# Fitting a Helical Minibinder to CbiX

How do you cover an oily patch of protein surface while getting along with the polar groups around it? That is the problem posed by this site on the cobalamin biosynthesis protein CbiX, from Sphaerotilaceae. Its helices and loops offer methionines, valines and aromatic rings, with histidines and charged side chains close by. Every statement about binding here, structures and outcomes alike, comes from computation rather than experiment.

Here is the target: MSRALILLAHGARNPAWAAPFEAVVERIRAVQPALTVRLAFLELMPPDLTTVLHELAEAGTTDIEVMPMFLGGAGHVLRDVPPILEAVQAERDLRIHMHPALGQWAGMVEAMAAVCLSVLQGPRP

And here is our starting binder, 73 residues long: PSYDEAAEWAFRPVRSDEDRRAIESLIRFLQRKLRELFRQLANAGDENRERIEQKILWVFLQILILQQKLAEN

In the starting model, the binder's third helix lays L57, F60, L61 and L64 against nonpolar target side chains. Helix 1 meets the target around A19, and helix 2 meets it around V119. Each candidate is made from the best design so far, which we'll call the working design, and is compared with it.

## 1. Q68R

We begin on helix 3 with Q68R, a swap that is expected to enhance affinity. The glutamine only grazes the target's R27, and the arginine puts a positive charge near that same positive residue. You would normally anticipate repulsion, so the contacts don't explain the gain. R68 goes into the working design.

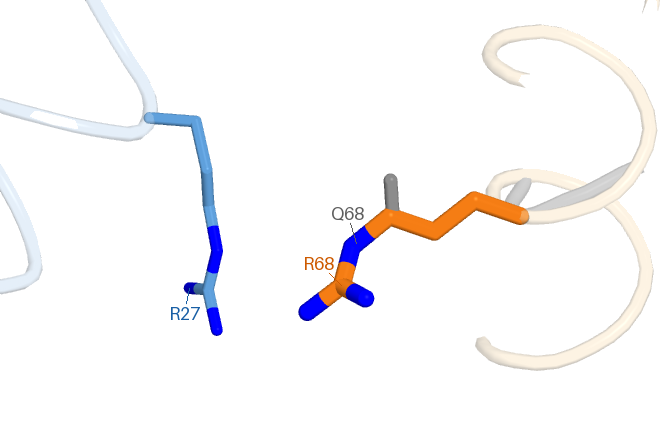
Q68R beside the target's R27, with the old side chain in gray, the new one in orange and target residues in blue. Only one of the repeated predictions is pictured each time, with dashes for its possible hydrogen bonds; only those that persist from model to model count as bonds in the text.

## 2. Q31K

Q31K, on helix 2, is also predicted to enhance affinity. Lysine does what glutamine did, hydrogen bonding to the target's S118 and resting against V119.

The differences lie elsewhere. Binder R35 gains a hydrogen bond to the backbone of target V119, and binder L64 reaches target M108, while binder E50 leaves target G75. Perhaps the longer, flexible side chain lets the helices settle more snugly. We carry K31 forward with R68.

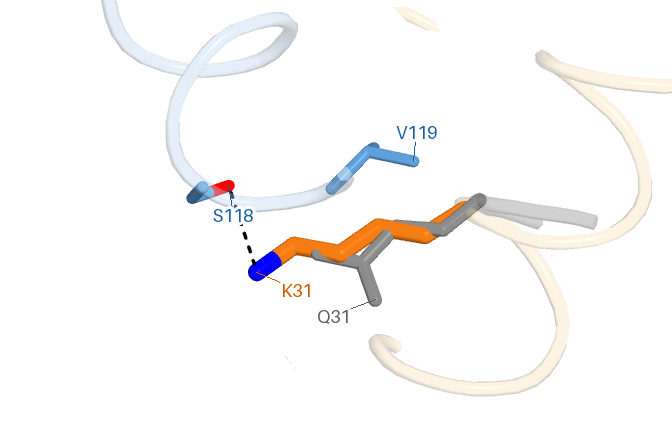
Q31K with the target's S118 and V119.

## 3. A7F

On helix 1, A7F is expected to reduce affinity sharply. Alanine hardly reaches the target's A16 and A19, whereas phenylalanine packs against both. But binder D4 loses its hydrogen bond to target N14, and binder R35 loses its bond to the target backbone. The ring may be propping the partners apart, and we keep alanine.

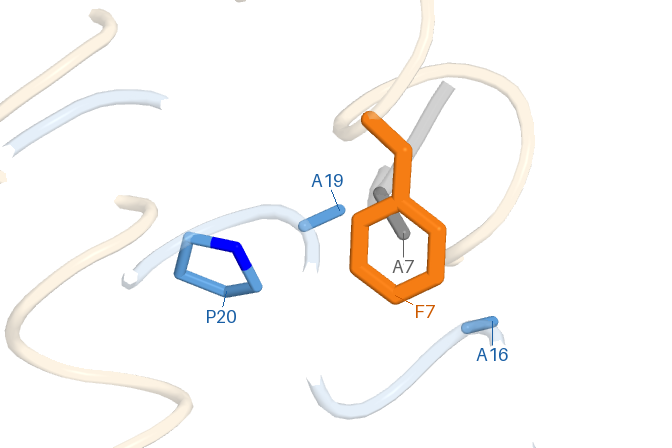
A7F beside target residues A16, A19 and P20.

## 4. E72D

Shortening an acid near the end of helix 3, with E72D, leaves predicted affinity about the same. E72 forms a salt bridge with the target's R27 in the starting model, but in the working design it only brushes that residue. Aspartate makes no lasting contact, so there was probably little left to lose. The swap is not adopted.

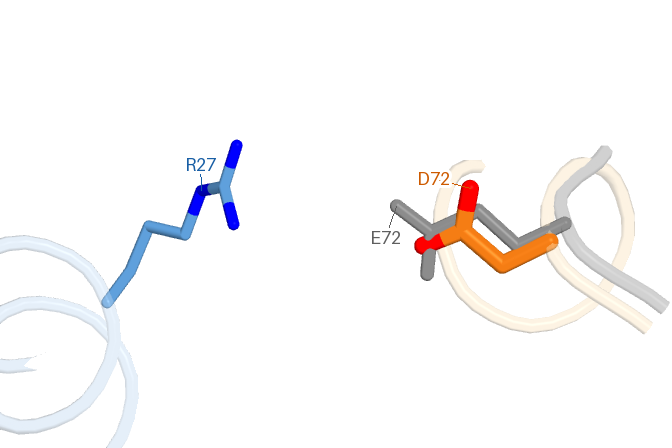
E72D and the target's R27.

## 5. Q54N

Q54N shortens an amide on helix 3, and affinity is expected to hold roughly steady. In the working design, glutamine lies against the target's H10; asparagine lies against W17 instead. Meanwhile binder W58 picks up target F21, and binder L57 lets go of target L71. It looks like an even trade, and Q54 stays.

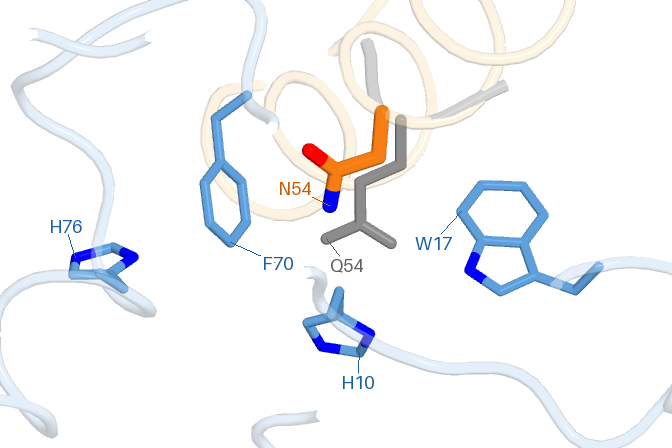
Q54N among target residues H10, W17, F70 and H76.

## 6. R32P/F60N

This candidate changes helices 2 and 3 together, and R32P/F60N is predicted to reduce affinity greatly. Beforehand, R32 has no stable contact, while F60 covers the target's M112, V115 and C116. Afterward, the binder cannot be placed reliably. Proline could disrupt its helix, and asparagine is a polar substitute on a greasy patch, but we can't divide the blame. Neither is kept.

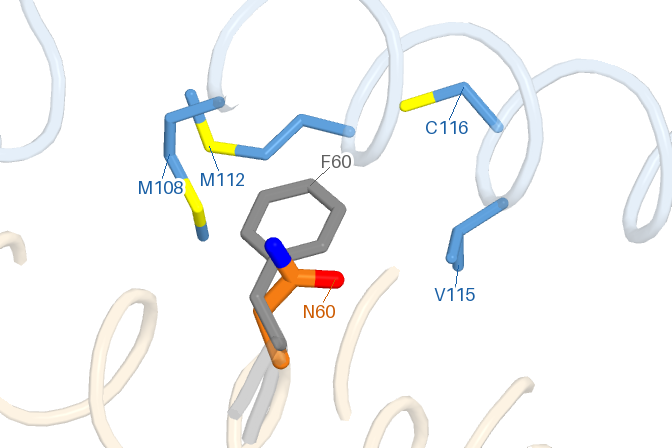
F60N, with the variant laid onto the earlier design's pose, near target residues M108, M112, V115 and C116.

## 7. F11I/F60S

A large reduction in affinity is expected from F11I/F60S, which removes rings from helices 1 and 3. F11 rests on the target's A19, E22 and A23, but isoleucine just skims E22. Serine at 60 gives up the phenylalanine's packing and scarcely reaches target V115.

Binder L57 and L64 also lose some packing. Both smaller side chains plausibly leave surface uncovered, and either could drive the result. We retain both phenylalanines.

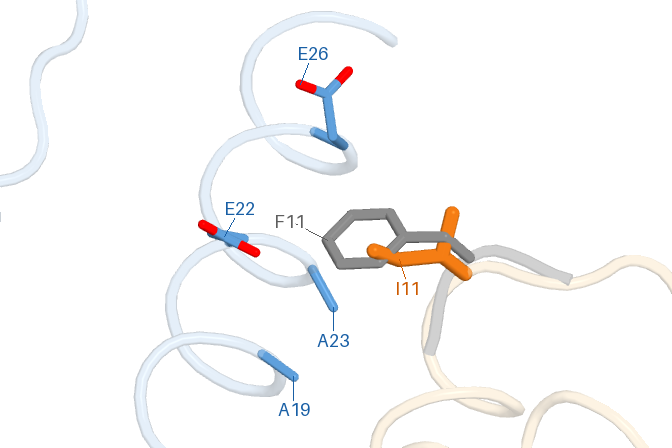
F11I facing target residues A19, E22, A23 and E26.

## 8. L34K

Back on helix 2, L34K is expected to reduce affinity substantially. Leucine makes only glancing contact with the target's V115, and lysine lightly brushes V115, C116 and V119. Nearby, binder F38 comes off target C116, and binder R35 loses its hydrogen bond to the target backbone. A likely cost is bringing a charge, which prefers water, up to a nonpolar surface. Leucine remains.

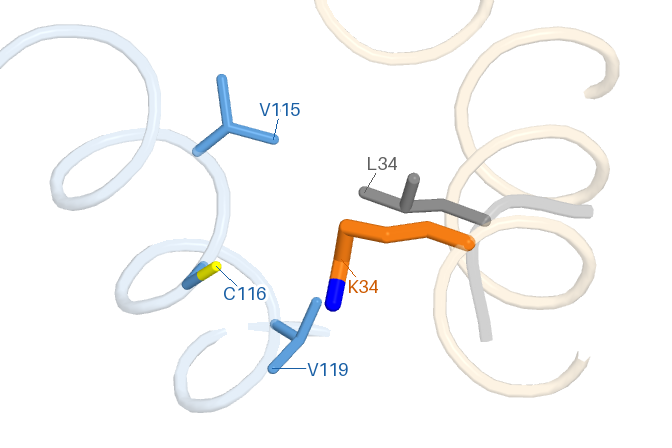
L34K near the target's V115, C116 and V119.

## 9. I56L/F60A

With I56L/F60A, both on helix 3, predicted affinity falls steeply. Leucine preserves the isoleucine's contact with target L71. Alanine, however, hardly reaches the target's M112 and V115, and binder L64 loses target M108. The missing ring is the natural suspect, although this pair doesn't isolate it. We set both swaps aside.

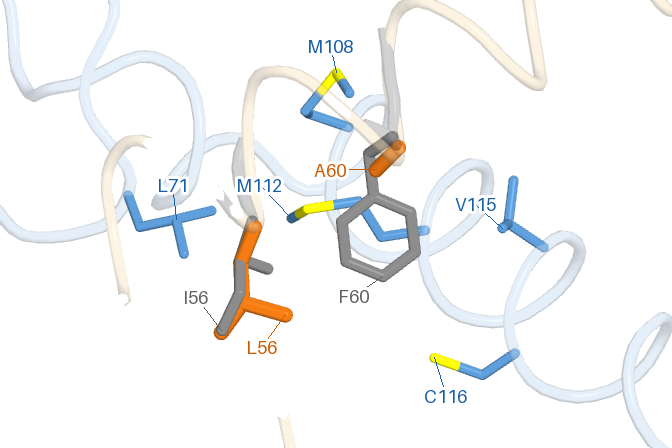
I56L/F60A with target residues L71, M108, M112, V115 and C116.

## 10. I65H

Farther along helix 3, I65H is expected to reduce affinity. Isoleucine sits against the target's P20 and A23, while histidine holds on to A23 alone. Those target side chains are small hydrocarbons, which probably suit a branched aliphatic partner better than a flat, polar ring. The working design keeps I65.

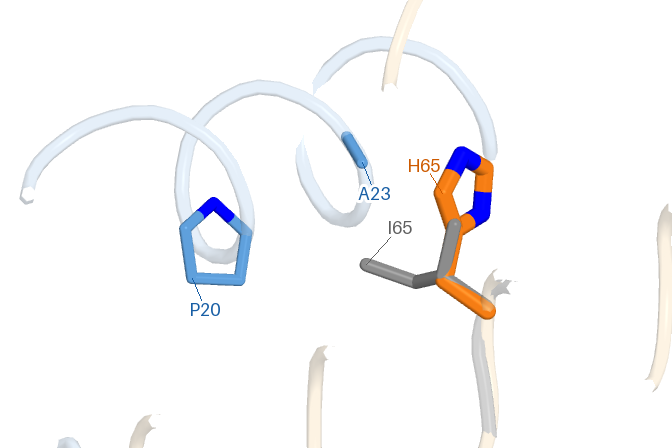
I65H beside the target's P20 and A23.

## 11. F60R

Now position 60 changes alone, and F60R is predicted to reduce affinity severely. Where phenylalanine lay across the target's M112, V115 and C116, we have no trustworthy arrangement of the complex. That patch offers arginine no countercharge. A need for a large nonpolar side chain would fit this result, as well as the paired candidates carrying asparagine, serine and alanine. F60 stays.

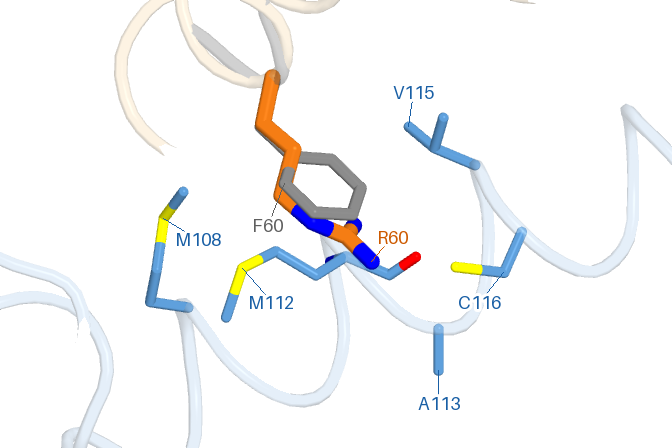
F60R, superimposed on the earlier design's pose, with target residues including M112, V115 and C116.

## 12. L61W

One residue along, L61W is expected to bring a major reduction in affinity. Leucine nestles against the target's F21; with tryptophan, the model finds no convincing way to seat the binder. Both side chains are hydrophobic, so size and shape are the likelier trouble, though we have no new contacts to confirm it. We keep leucine.

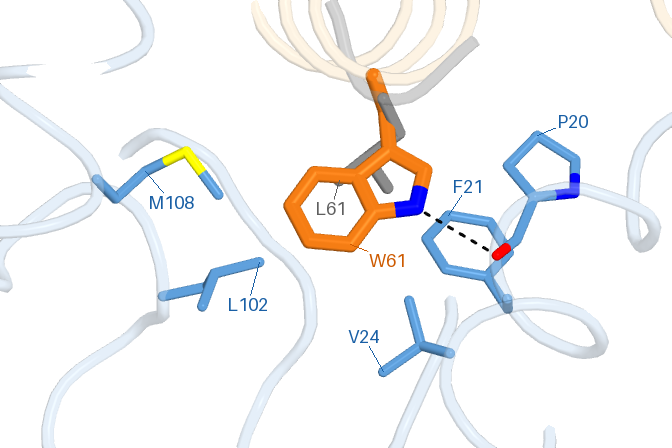
L61W among target residues P20, F21, V24, L102 and M108.

## 13. I56Y

For I56Y, also on helix 3, the prediction is greatly reduced affinity. Isoleucine meets L71 in a target loop, and the tyrosine candidate has no dependable placement. Recall that leucine here preserved the contact. This spot may accept a compact aliphatic group but struggle with a long ring tipped by a hydroxyl. Tyrosine is dropped.

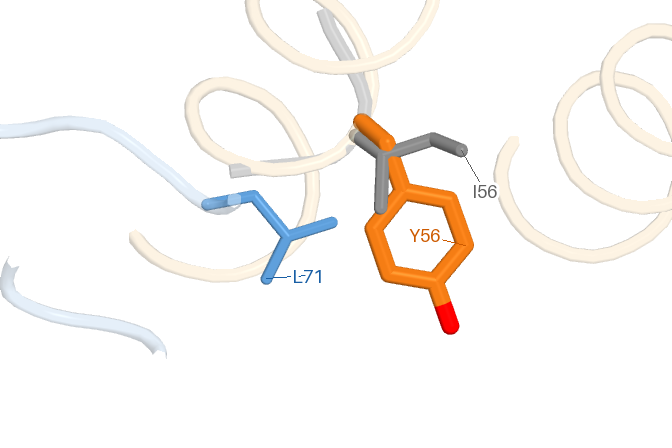
I56Y next to the target's L71.

## 14. E50D

Early in helix 3, E50D is expected to make little difference to affinity. Glutamate packs against the target's H76 and hydrogen bonds to it, while the shorter aspartate only just reaches it. One reading is that this bond adds little because water can satisfy the same groups. We continue with E50.

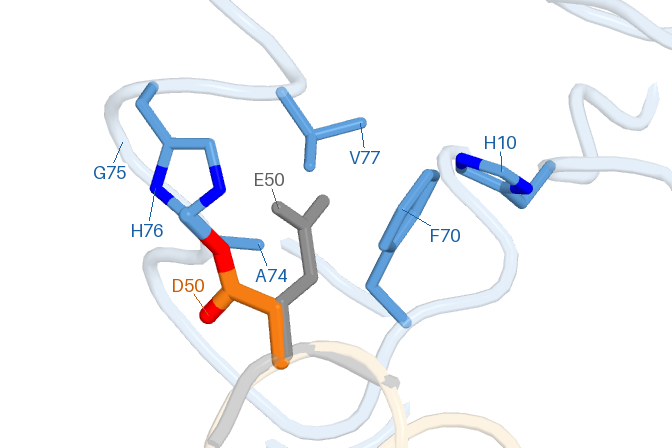
E50D with the target's H76 and surrounding residues, including H10, F70 and G75.

## 15. L57W

L57W, in the heart of helix 3, is predicted to reduce affinity sharply. Leucine fits against the target's M69, F70 and L71. Tryptophan keeps those partners, extends to target F21, L102, G103, M108 and M112, and even hydrogen bonds to the backbone of M69.

Binder I56 does lose target L71, but the contacts alone don't explain so large a drop. The ring may touch so much because it is crowded. L57 is retained.

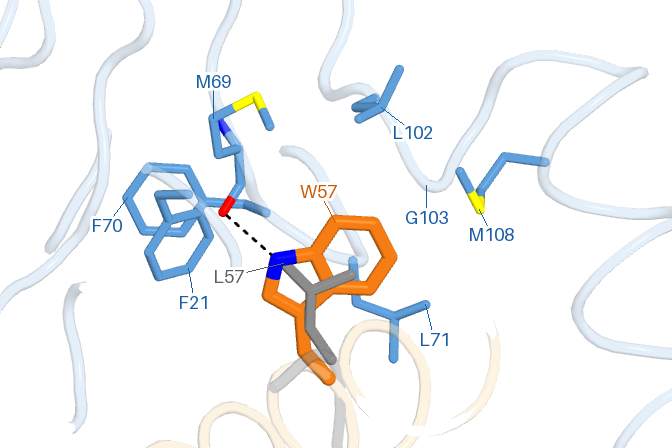
L57W among target residues including F21, M69, F70, L71 and M108.

## 16. A10V/L57P

Pairing swaps on helices 1 and 3, A10V/L57P is expected to reduce affinity heavily. In the working design, A10 touches target A19 and L57 lies on the target's M69–L71 stretch. The candidate's position on the target is uncertain. Proline lacks the backbone NH that a helix uses for hydrogen bonding, making it the stronger suspect, but valine may contribute. Neither goes forward.

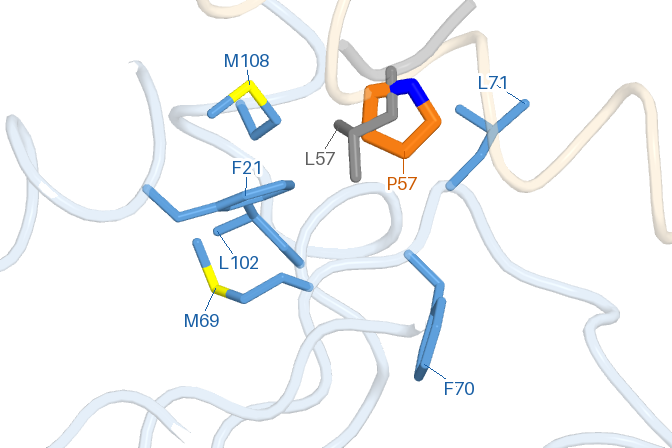
L57P with target residues F21, M69, F70, L71, L102 and M108.

## 17. Q54Y

Returning to position 54, we find that Q54Y reduces predicted affinity. Glutamine contacts the target's H10; tyrosine adds G11 and F21, and binder L61 gains target P20. Those additions don't account for the decline. Since asparagine was tolerated, a modest amide may suit this partly polar spot better than a bulky aromatic. Glutamine stays.

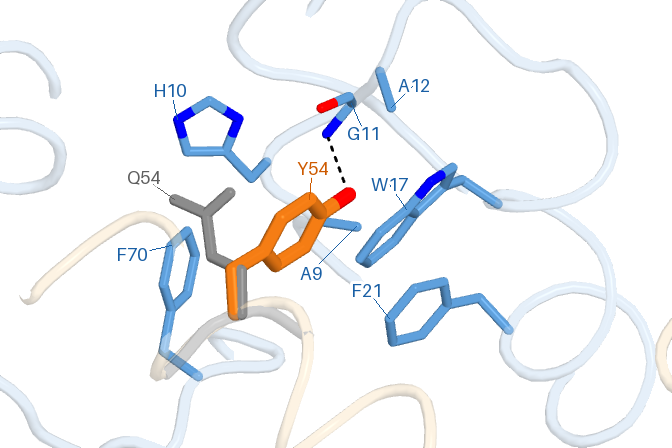
Q54Y near target residues including H10, G11, W17 and F21.

## 18. A10L/W58H

A10L/W58H enlarges a side chain on helix 1 and shrinks one on helix 3, and together they are expected to enhance affinity. Leucine keeps alanine's contact with target A19 and adds P20. Histidine preserves tryptophan's hydrogen bond to the backbone of target W17 and its packing against W17 and P20, while also meeting F21. Binder D4 loses its bond to target N14.

The new residues may share the space around target P20 more comfortably, but neither can be credited alone. Both enter the working design.

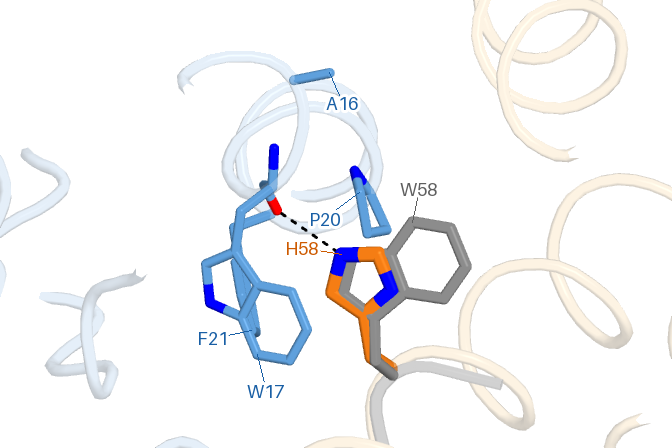
W58H with the target's A16, W17, P20 and F21.

## The resulting design

The best design overall carries A10L/Q31K/W58H/Q68R. Its predicted affinity is far higher than the starting binder's, and its interface is modelled with confidence.

Its sequence is: PSYDEAAEWLFRPVRSDEDRRAIESLIRFLKRKLRELFRQLANAGDENRERIEQKILHVFLQILILQRKLAEN

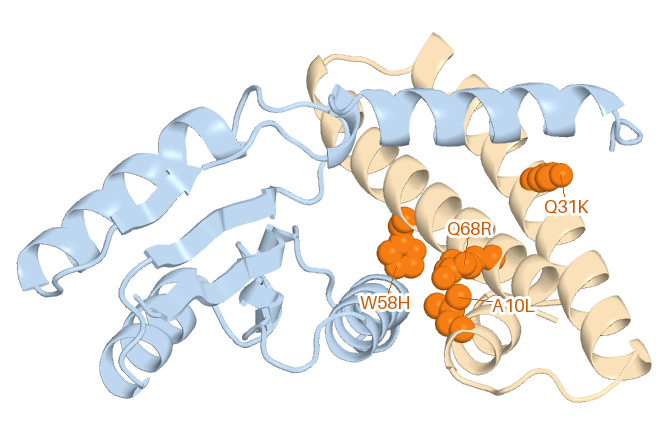
The whole final complex, with the target in pale blue, the binder in pale orange and side chains that differ from the start as orange spheres.

## What this target wants from a binder

The predictions favor a closely sized nonpolar face on helix 3. Binder F60 covers target M112, V115 and C116, and binder L61 meets target F21. Medium aliphatic side chains at binder positions 56 and 57 suit the target's M69–L71 loop, and another at 65 suits target P20.

Around that core, they favor binder L10 and H58 as a pair, with F11 retained against the target helix around A19. Binder K31 and R35 supply hydrogen bonds to target S118 and the nearby backbone. Arginine is favored at binder position 68, for reasons the contacts leave open, and shorter polar side chains are tolerated at 50, 54 and 72.

They argue against large aromatics at binder positions 7, 54, 56, 57 and 61, positive charge at 34 or 60, and histidine at 65. Helical prolines and small residues at 60 also look unfavorable, though they appear only in paired swaps. Above all, the predictions favor side chains that match the room and polarity available, even over ones that touch more of the target.